# Shaping a minibinder against pyridoxine/pyridoxamine 5'-phosphate oxidase

A phenylalanine on a helix of pyridoxine/pyridoxamine 5'-phosphate oxidase from Janthinobacterium sp. marked this binding site, offering a nonpolar patch beside a strand rich in charged residues.

Target sequence: MSIADIRTDYTQAKLSELDTDPDPVAQFAKWFGEALRAEVPEPNAMSVSTVAANGRPSSRILLIKDFDQRGFTWFTNYESRKGQELAQNPHAALLFHWIPLEREVRIEGRVERVSSAESEQYFQSRPVKSRLSALASSQSHPVADRTALEAQYAKVEAQYGEHPPRPEHWGGYRLKPDYIEFWQGRASRLHDRIVYSLDKEGKWQRHRLQP

Starting minibinder: MSRGREHLYDNLAEIKQKFPGLTISQIVEALELVRRGRGDEERRRRLARAVREALESSGQADAFDAFVAAVREAVEAARRR

This is the structural model for those sequences.
């Protein structure tokens, strides 16, 4: 058997537009719960794509922290490359890839910063070591090595103990979706693709796409 | 898949709707910790404090016991199936 002959046939639930929730965020929550139940590794991990002012895309893996009718939320350093790109072009794409289930979810929309109060509440909910690490990192410019970062961590720990403040440029982003696609792999390669698009009246329209 | 996880997350959206001030991450962590039963005492205390603060900030200051009950019911329901 050659490498080209290696195939995995999975028995998966089919995806039908009649069986999906009319609310795509509720549908996402259902699939997210199924990924958790199936023990998909890091089901909250997503690729986040942003676009620079000159049209050049970039992407990285981030962990989704929350989602509801307001959108999809994560927390990061606003001064990162993705933060700089979002300041110039607020559009992003999110991709969840749940390989064991042969599923993808593709989400597009406009990104906004969440409120300072929401960022503060989330920051204070994190383990002390995570809060100290975030502060130590924000006070370091590009570091020469790990030893320098570890020294900064120790300094911040000595100064603040269990009560480090939130770094000024640490906070949340929320993507407000206007496009969400659910992709379900099938044997035969006739995959199910159900797309939700937000119309100009703010109502979700649901359509099946060709594989 | 273990028996304890089979339906644990079936009501995730419903729990989020009832307690919108909590993040999905907090709800998932609560489900996992209650399913495990014991252990991770510092993690449990931190989550409880974070949940109380989130409920207070979202106008549901008196909802902590209701949240705990919803999580326990989800865990018990998962075990019965």
């Amino acid at each position: 058997m050659s490498i080209a002959d290696i195939r995995t046939d999975y028995t998966q639930a089919k995806l039908s537009e009649l069986d999906t929730d009319p609310d795509p965020v509720a549908q996402f929550a259902k699939w997210f719960g199924e990924a958790l139940r199936a023990e998909v590794p890091e089901p909250n991990a997503m690729s986040v794509s942003t676009v620079a002012a000159n049209g050049r895309p970039s992407s990285r893996i981030l962990l989704i922290k929350d989602f509801d009718q307001r959108g999809f939320t994560w927390f990061t350093n606003y001064e990162s490359r993705k933060g700089q790109e979002l300041a110039q072009n607020p559009h992003a794409a999110l991709l969840f890839h749940w390989i064991p289930l042969e599923r993808e979810v593709r989400i597009e929309g406009r990104v906004e910063r969440v409120s300072s109060a929401e960022s503060e509440q989330y920051f204070q909910s994190r383990p002390v070591k995570s809060r100290l690490s975030a502060l130590a990192s924000s006070q370091s410019h590009p570091v020469a090595d790990r030893t320098a970062l570890e020294a900064q961590y120790a300094k911040v720990e000595a100064q603040y103990g269990e009560h480090p403040p939130r770094p000024e440029h640490w906070g949340g982003y929320r993507l407000k979706p206007d496009y969400i696609e659910f992709w379900q792999g099938r044997a035969s390669r006739l995959h199910d693709r159900i797309v939700y698009s937000l119309d100009k009246e703010g109502k979700w329209q649901r359509h099946r796409l060709q594989p | 898949m273990s028996r304890g996880r089979e339906h644990l997350y079936d009501n995730l959206a419903e729990i989020k709707q009832k307690f919108p001030g909590l993040t999905i991450s907090q709800i998932v962590e609560a489900l996992e910790l209650v399913r495990r039963g014991r252990g991770d005492e510092e993690r449990r205390r931190r989550l409880a404090r974070a949940v109380r603060e989130a409920l207070e900030s979202s106008g549901q200051a008196d909802a902590f016991d209701a949240f705990v009950a919803a999580v326990r019911e989800a865990v018990e329901a998962a075990r019965r199936r």

That phenylalanine, the target's F32, met binder residues L12 and I24. The binder's first helix lay along target G33, L36 and R37, its second began against target K65 and D66, and its third reached target Q121, S125 and P127. All structures here were modelled, and every effect on binding was computed from them rather than measured.

## 1. L22W

Swapping L22 for tryptophan lowered computed binding relative to the starting design, the first parent. Both side chains, in the binder's loop, only grazed target D66. The binder shifted, however, and its D10 lost a salt bridge to target R37, suggesting that the bulky ring acted indirectly.

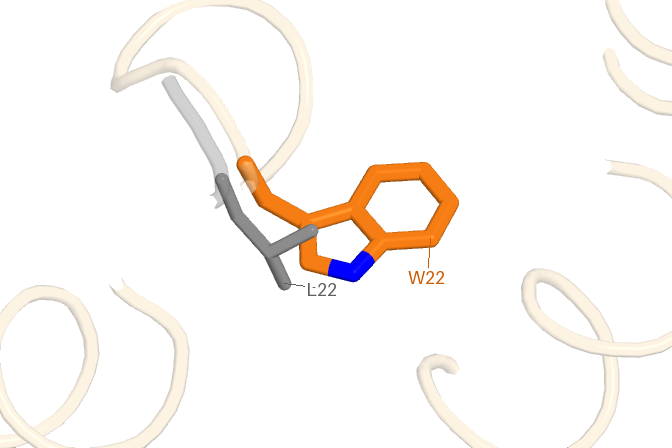
L22W, with the old side chain gray and the new one orange; target residues, otherwise blue, are too distant to appear. Dashes in these pictures mark polar contacts in a single prediction; only those that persist from model to model count as bonds in the text.

## 2. L22H

Histidine at the same position was also predicted to diminish binding. The binder moved again, separating its I24 from target F32 and its R46 from target P127. Position 22 seemed to influence how the binder sat.

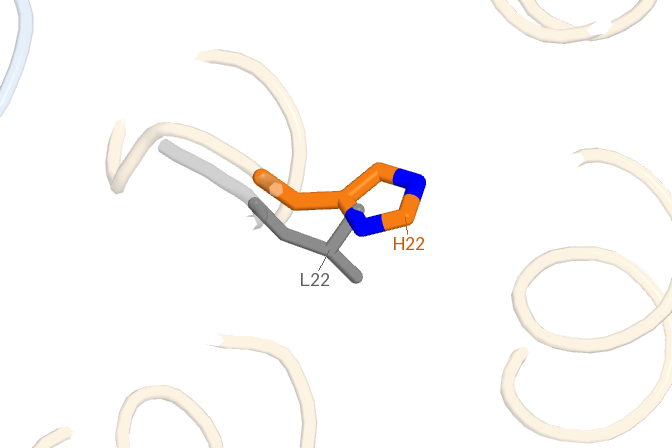
L22H, with no target residue near enough to draw.

## 3. A13Y

With A13Y in the first helix, computed binding went up sharply. Alanine had scarcely reached target A29, whereas tyrosine rested against V25, A26 and A29 and hydrogen-bonded to Q69. The ring probably covered a nonpolar surface that a methyl group had left open. This mutant became the parent.

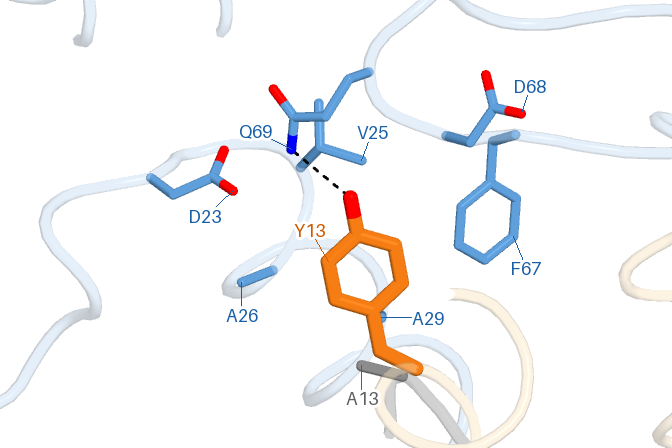
A13Y among target V25, A26, A29 and Q69.

## 4. Y13L and T23N

Pairing Y13L with T23N left computed binding about level, and the parent stayed. Leucine kept the contacts with target V25, A26 and A29, added F67 and gave up the Q69 hydrogen bond. Binder N23 lay against target D66, as threonine had. Nonpolar coverage at position 13 may therefore have mattered more than the hydrogen bond, though neither swap was tested alone.

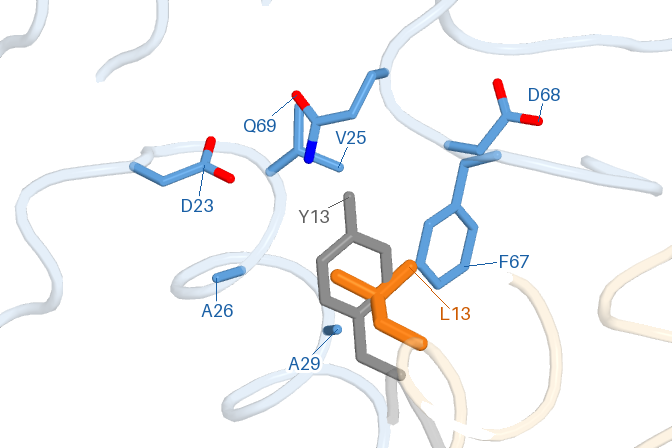
Y13L beside target V25, A26, A29 and F67.

## 5. Y9I

The first-helix swap Y9I sent computed binding far down. Tyrosine had spanned target G33, L36 and R37, but isoleucine met K30 instead, and binder L12 left target F32. Glycine has no side chain, so the target's G33 plausibly made room for a flat ring that held the binder helix in place.

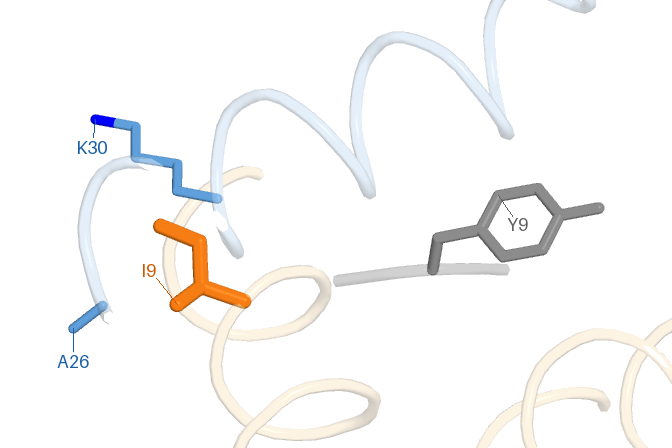
Y9I near target A26 and K30, with the old binder laid onto the new pose.

## 6. Y13W and K16R

Together, Y13W and K16R were predicted to diminish binding. Tryptophan added contacts with target F67 and D68 but lost the Q69 hydrogen bond, while arginine preserved lysine's salt bridges to target D66 and D68. Either larger side chain might have crowded the site, as binder I24 no longer packed against target D66.

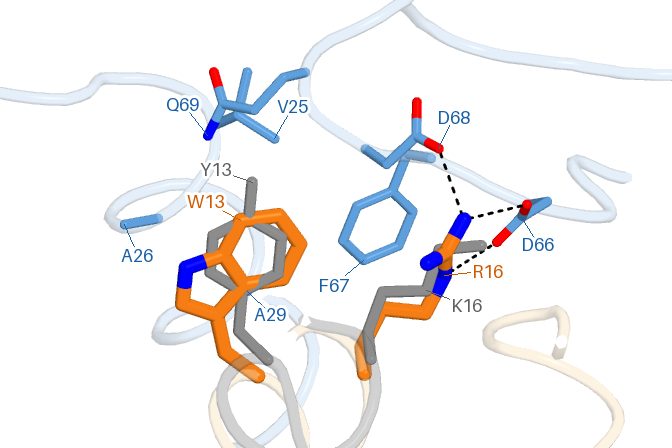
Y13W and K16R with target V25, A26, A29, D66, F67 and D68.

## 7. L22K and Q26L

Computed binding fell steeply with L22K and Q26L. Lysine still only brushed target D66, and second-helix position 26 lost a faint touch on target S125. Elsewhere, binder K16 lost its salt bridge to target D68. The small local changes did not explain so large a drop, although a charge replacing leucine may have unsettled the loop.

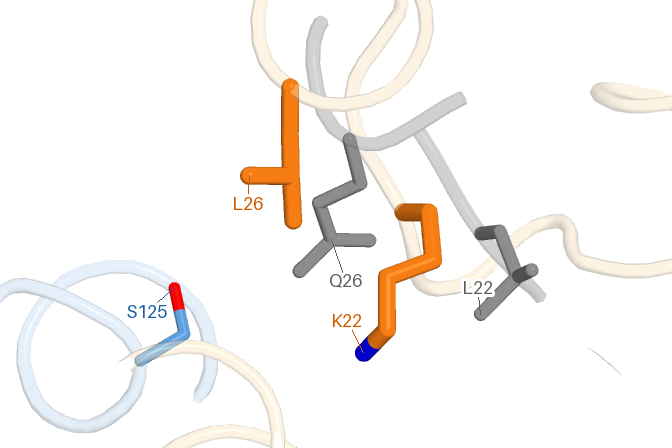
L22K and Q26L with target S125.

## 8. E6D and R46Y

The mutant combining E6D and R46Y showed a slight dip in computed binding. In the first helix, aspartate gained a salt bridge to target R37. In the third, tyrosine traded packing against target P127 for hydrogen bonds to the backbone of S125 and R126. Losses elsewhere, including the backbone hydrogen bond between binder S25 and target K65, may have outweighed these gains.

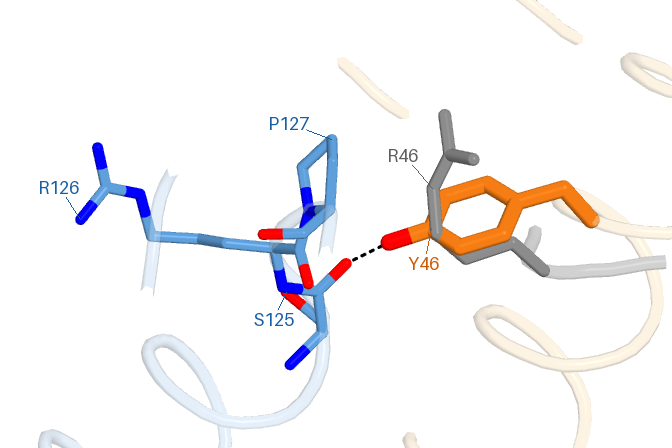
R46Y beside target S125, R126 and P127.

## 9. I24H and Q26T

Two second-helix swaps, I24H and Q26T, were predicted to diminish binding greatly. Histidine added hydrogen bonds to target D66 and the F67 backbone but lost contact with F32, and threonine had no lasting target partner. A polar ring in a nonpolar spot was the likelier cause, but the pair did not isolate it.

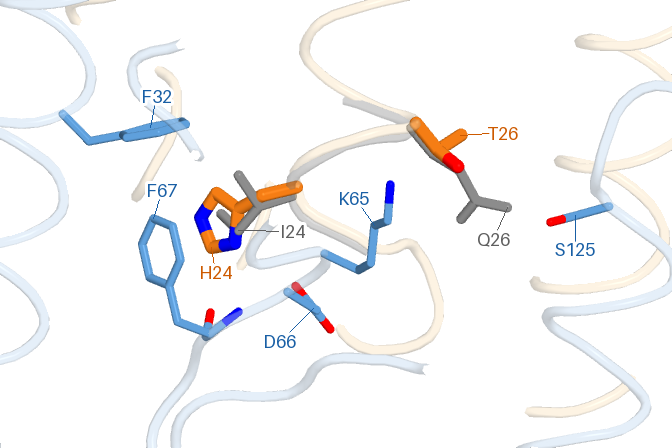
I24H and Q26T with target F32, K65, D66, F67 and S125.

## 10. S57A

S57A, in the third helix, made little difference to computed binding and was set aside. Alanine could not keep serine's hydrogen bond to target Q121. Such bonds compete with water, which may be why this one seemed dispensable.

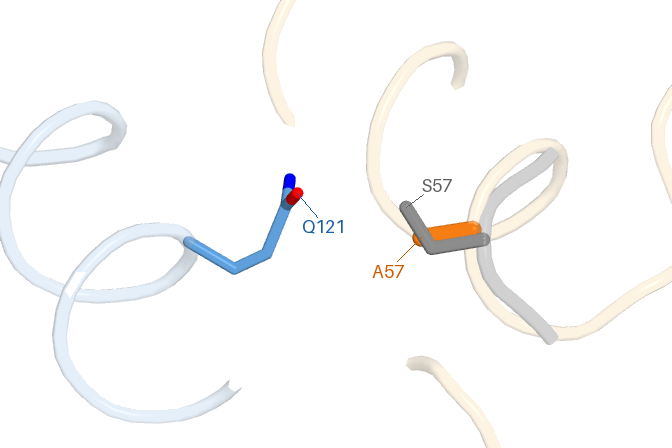
S57A next to target Q121.

## 11. R3A

Computed binding held steady with R3A, and the parent was retained. Neither side chain, near the start of the first helix, touched the target consistently, so there was apparently little to lose.

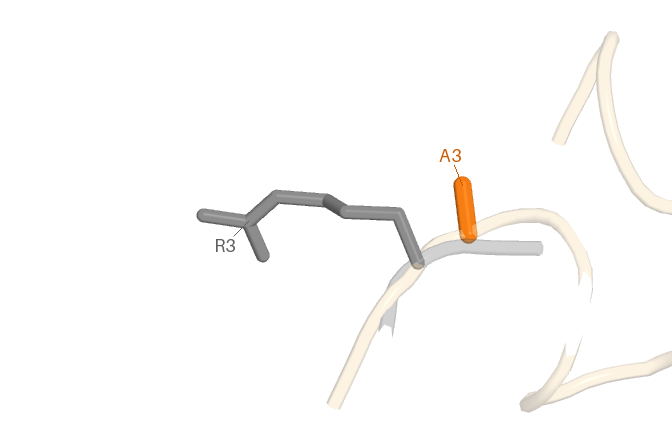
R3A, with no target residue close enough to show.

## 12. Y9L

Y9L brought a large fall in computed binding. Like isoleucine, leucine left target G33, L36 and R37 for K30, and binder R5 lost its hydrogen bond to the target's L36 backbone. The two similar results suggested that hydrophobicity alone could not replace tyrosine's shape and reach.

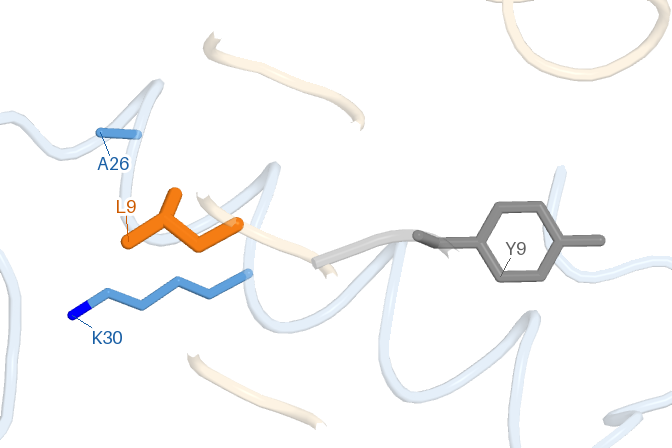
Y9L near target A26 and K30, with the old binder superimposed on the new pose.

## 13. L22V and S57A

Combining L22V with S57A was predicted to boost binding slightly. Valine, like leucine, barely reached target D66, and alanine again removed the hydrogen bond to target Q121. Because S57A alone had been neutral, valine probably supplied the gain, though the contacts did not show how. Both swaps passed into the new parent.

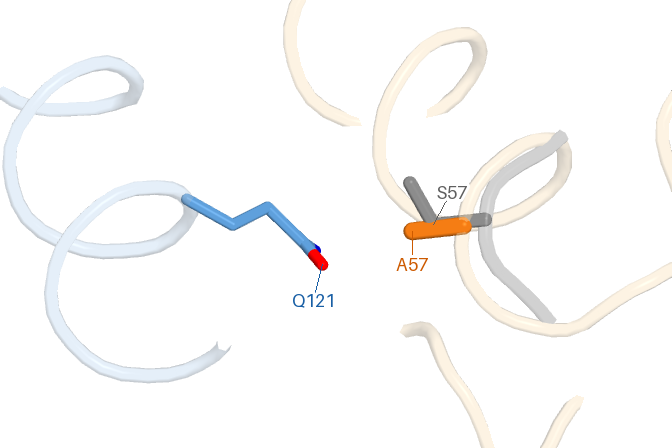
The S57A swap of this pair, beside target Q121.

## 14. R45D

Reversing a third-helix charge with R45D left computed binding essentially unchanged. Neither residue had a stable target partner, which probably explained the tolerance. The swap was not kept.

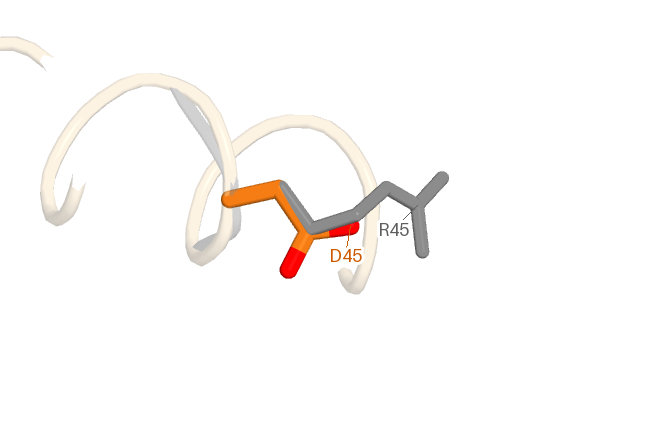
R45D, with no target residue within drawing range.

## 15. S25D

Computed binding went up with S25D, early in the second helix. The backbone-to-backbone hydrogen bond with target K65 survived. In place of serine's side-chain bond to that backbone, aspartate packed against target K65 and Y122 and hydrogen-bonded to Y122. A carboxylate is a good acceptor for a tyrosine hydroxyl, and it may have helped this residue hold the target's strand and helix at once. This mutant became the parent.

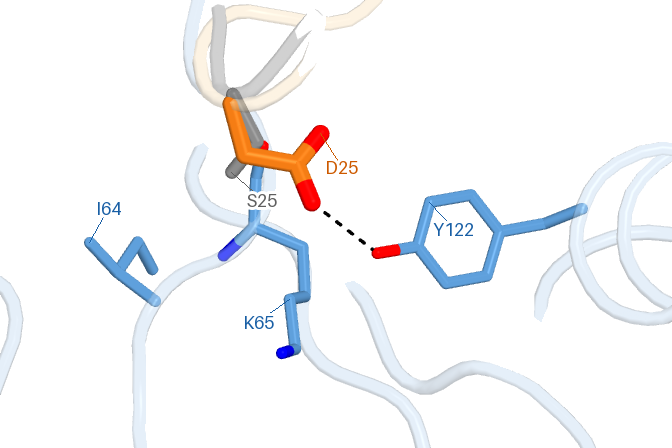
S25D with target I64, K65 and Y122.

## 16. T23F and E53A

T23F together with E53A produced no appreciable change in computed binding, so neither was kept. In the binder's loop, phenylalanine retained target D66 and Y122 and added K65, F75 and E118. Third-helix position 53 only skimmed target Q121 either way. The cost of covering charged groups may have offset the extra packing, or the two swaps may have cancelled.

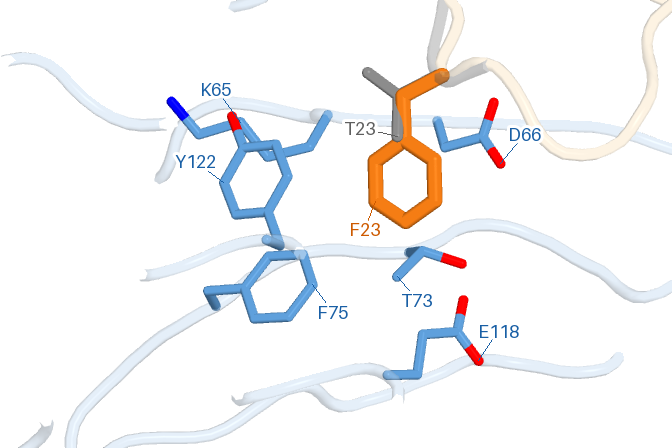
T23F among target K65, D66, F75, E118 and Y122.

## The final design and the target's preferences

The best design carried A13Y, L22V, S25D and S57A, and its predicted binding was far above that of the start.

Final sequence: MSRGREHLYDNLYEIKQKFPGVTIDQIVEALELVRRGRGDEERRRRLARAVREALEASGQADAFDAFVAAVREAVEAARRR

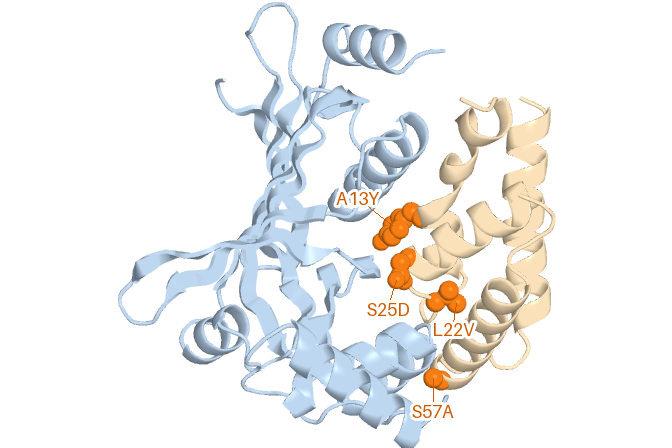
The whole final complex, with the target pale blue, the binder pale orange and side chains that differ from the start as orange spheres.

On the binder's first helix, the predictions favored tyrosine at position 9, across target G33, L36 and R37, and a substantial side chain at 13, over target V25, A26 and A29. Tyrosine served there, and leucine appeared comparable in a double mutant. Binder R5 and K16 flanked these with salt bridges to acidic target residues, though neither was varied alone.

Around the start of the second helix, the predictions favored a compact aliphatic residue at binder position 22, aspartate at 25 to meet target Y122, and probably a nonpolar residue at 24 against target F32. They argued against leucine or isoleucine at 9, alanine at 13 and rings at 22. Paired swaps also cast doubt on lysine at 22 and histidine at 24. Extra contacts alone did not reliably raise computed binding, especially when existing ones were lost in exchange.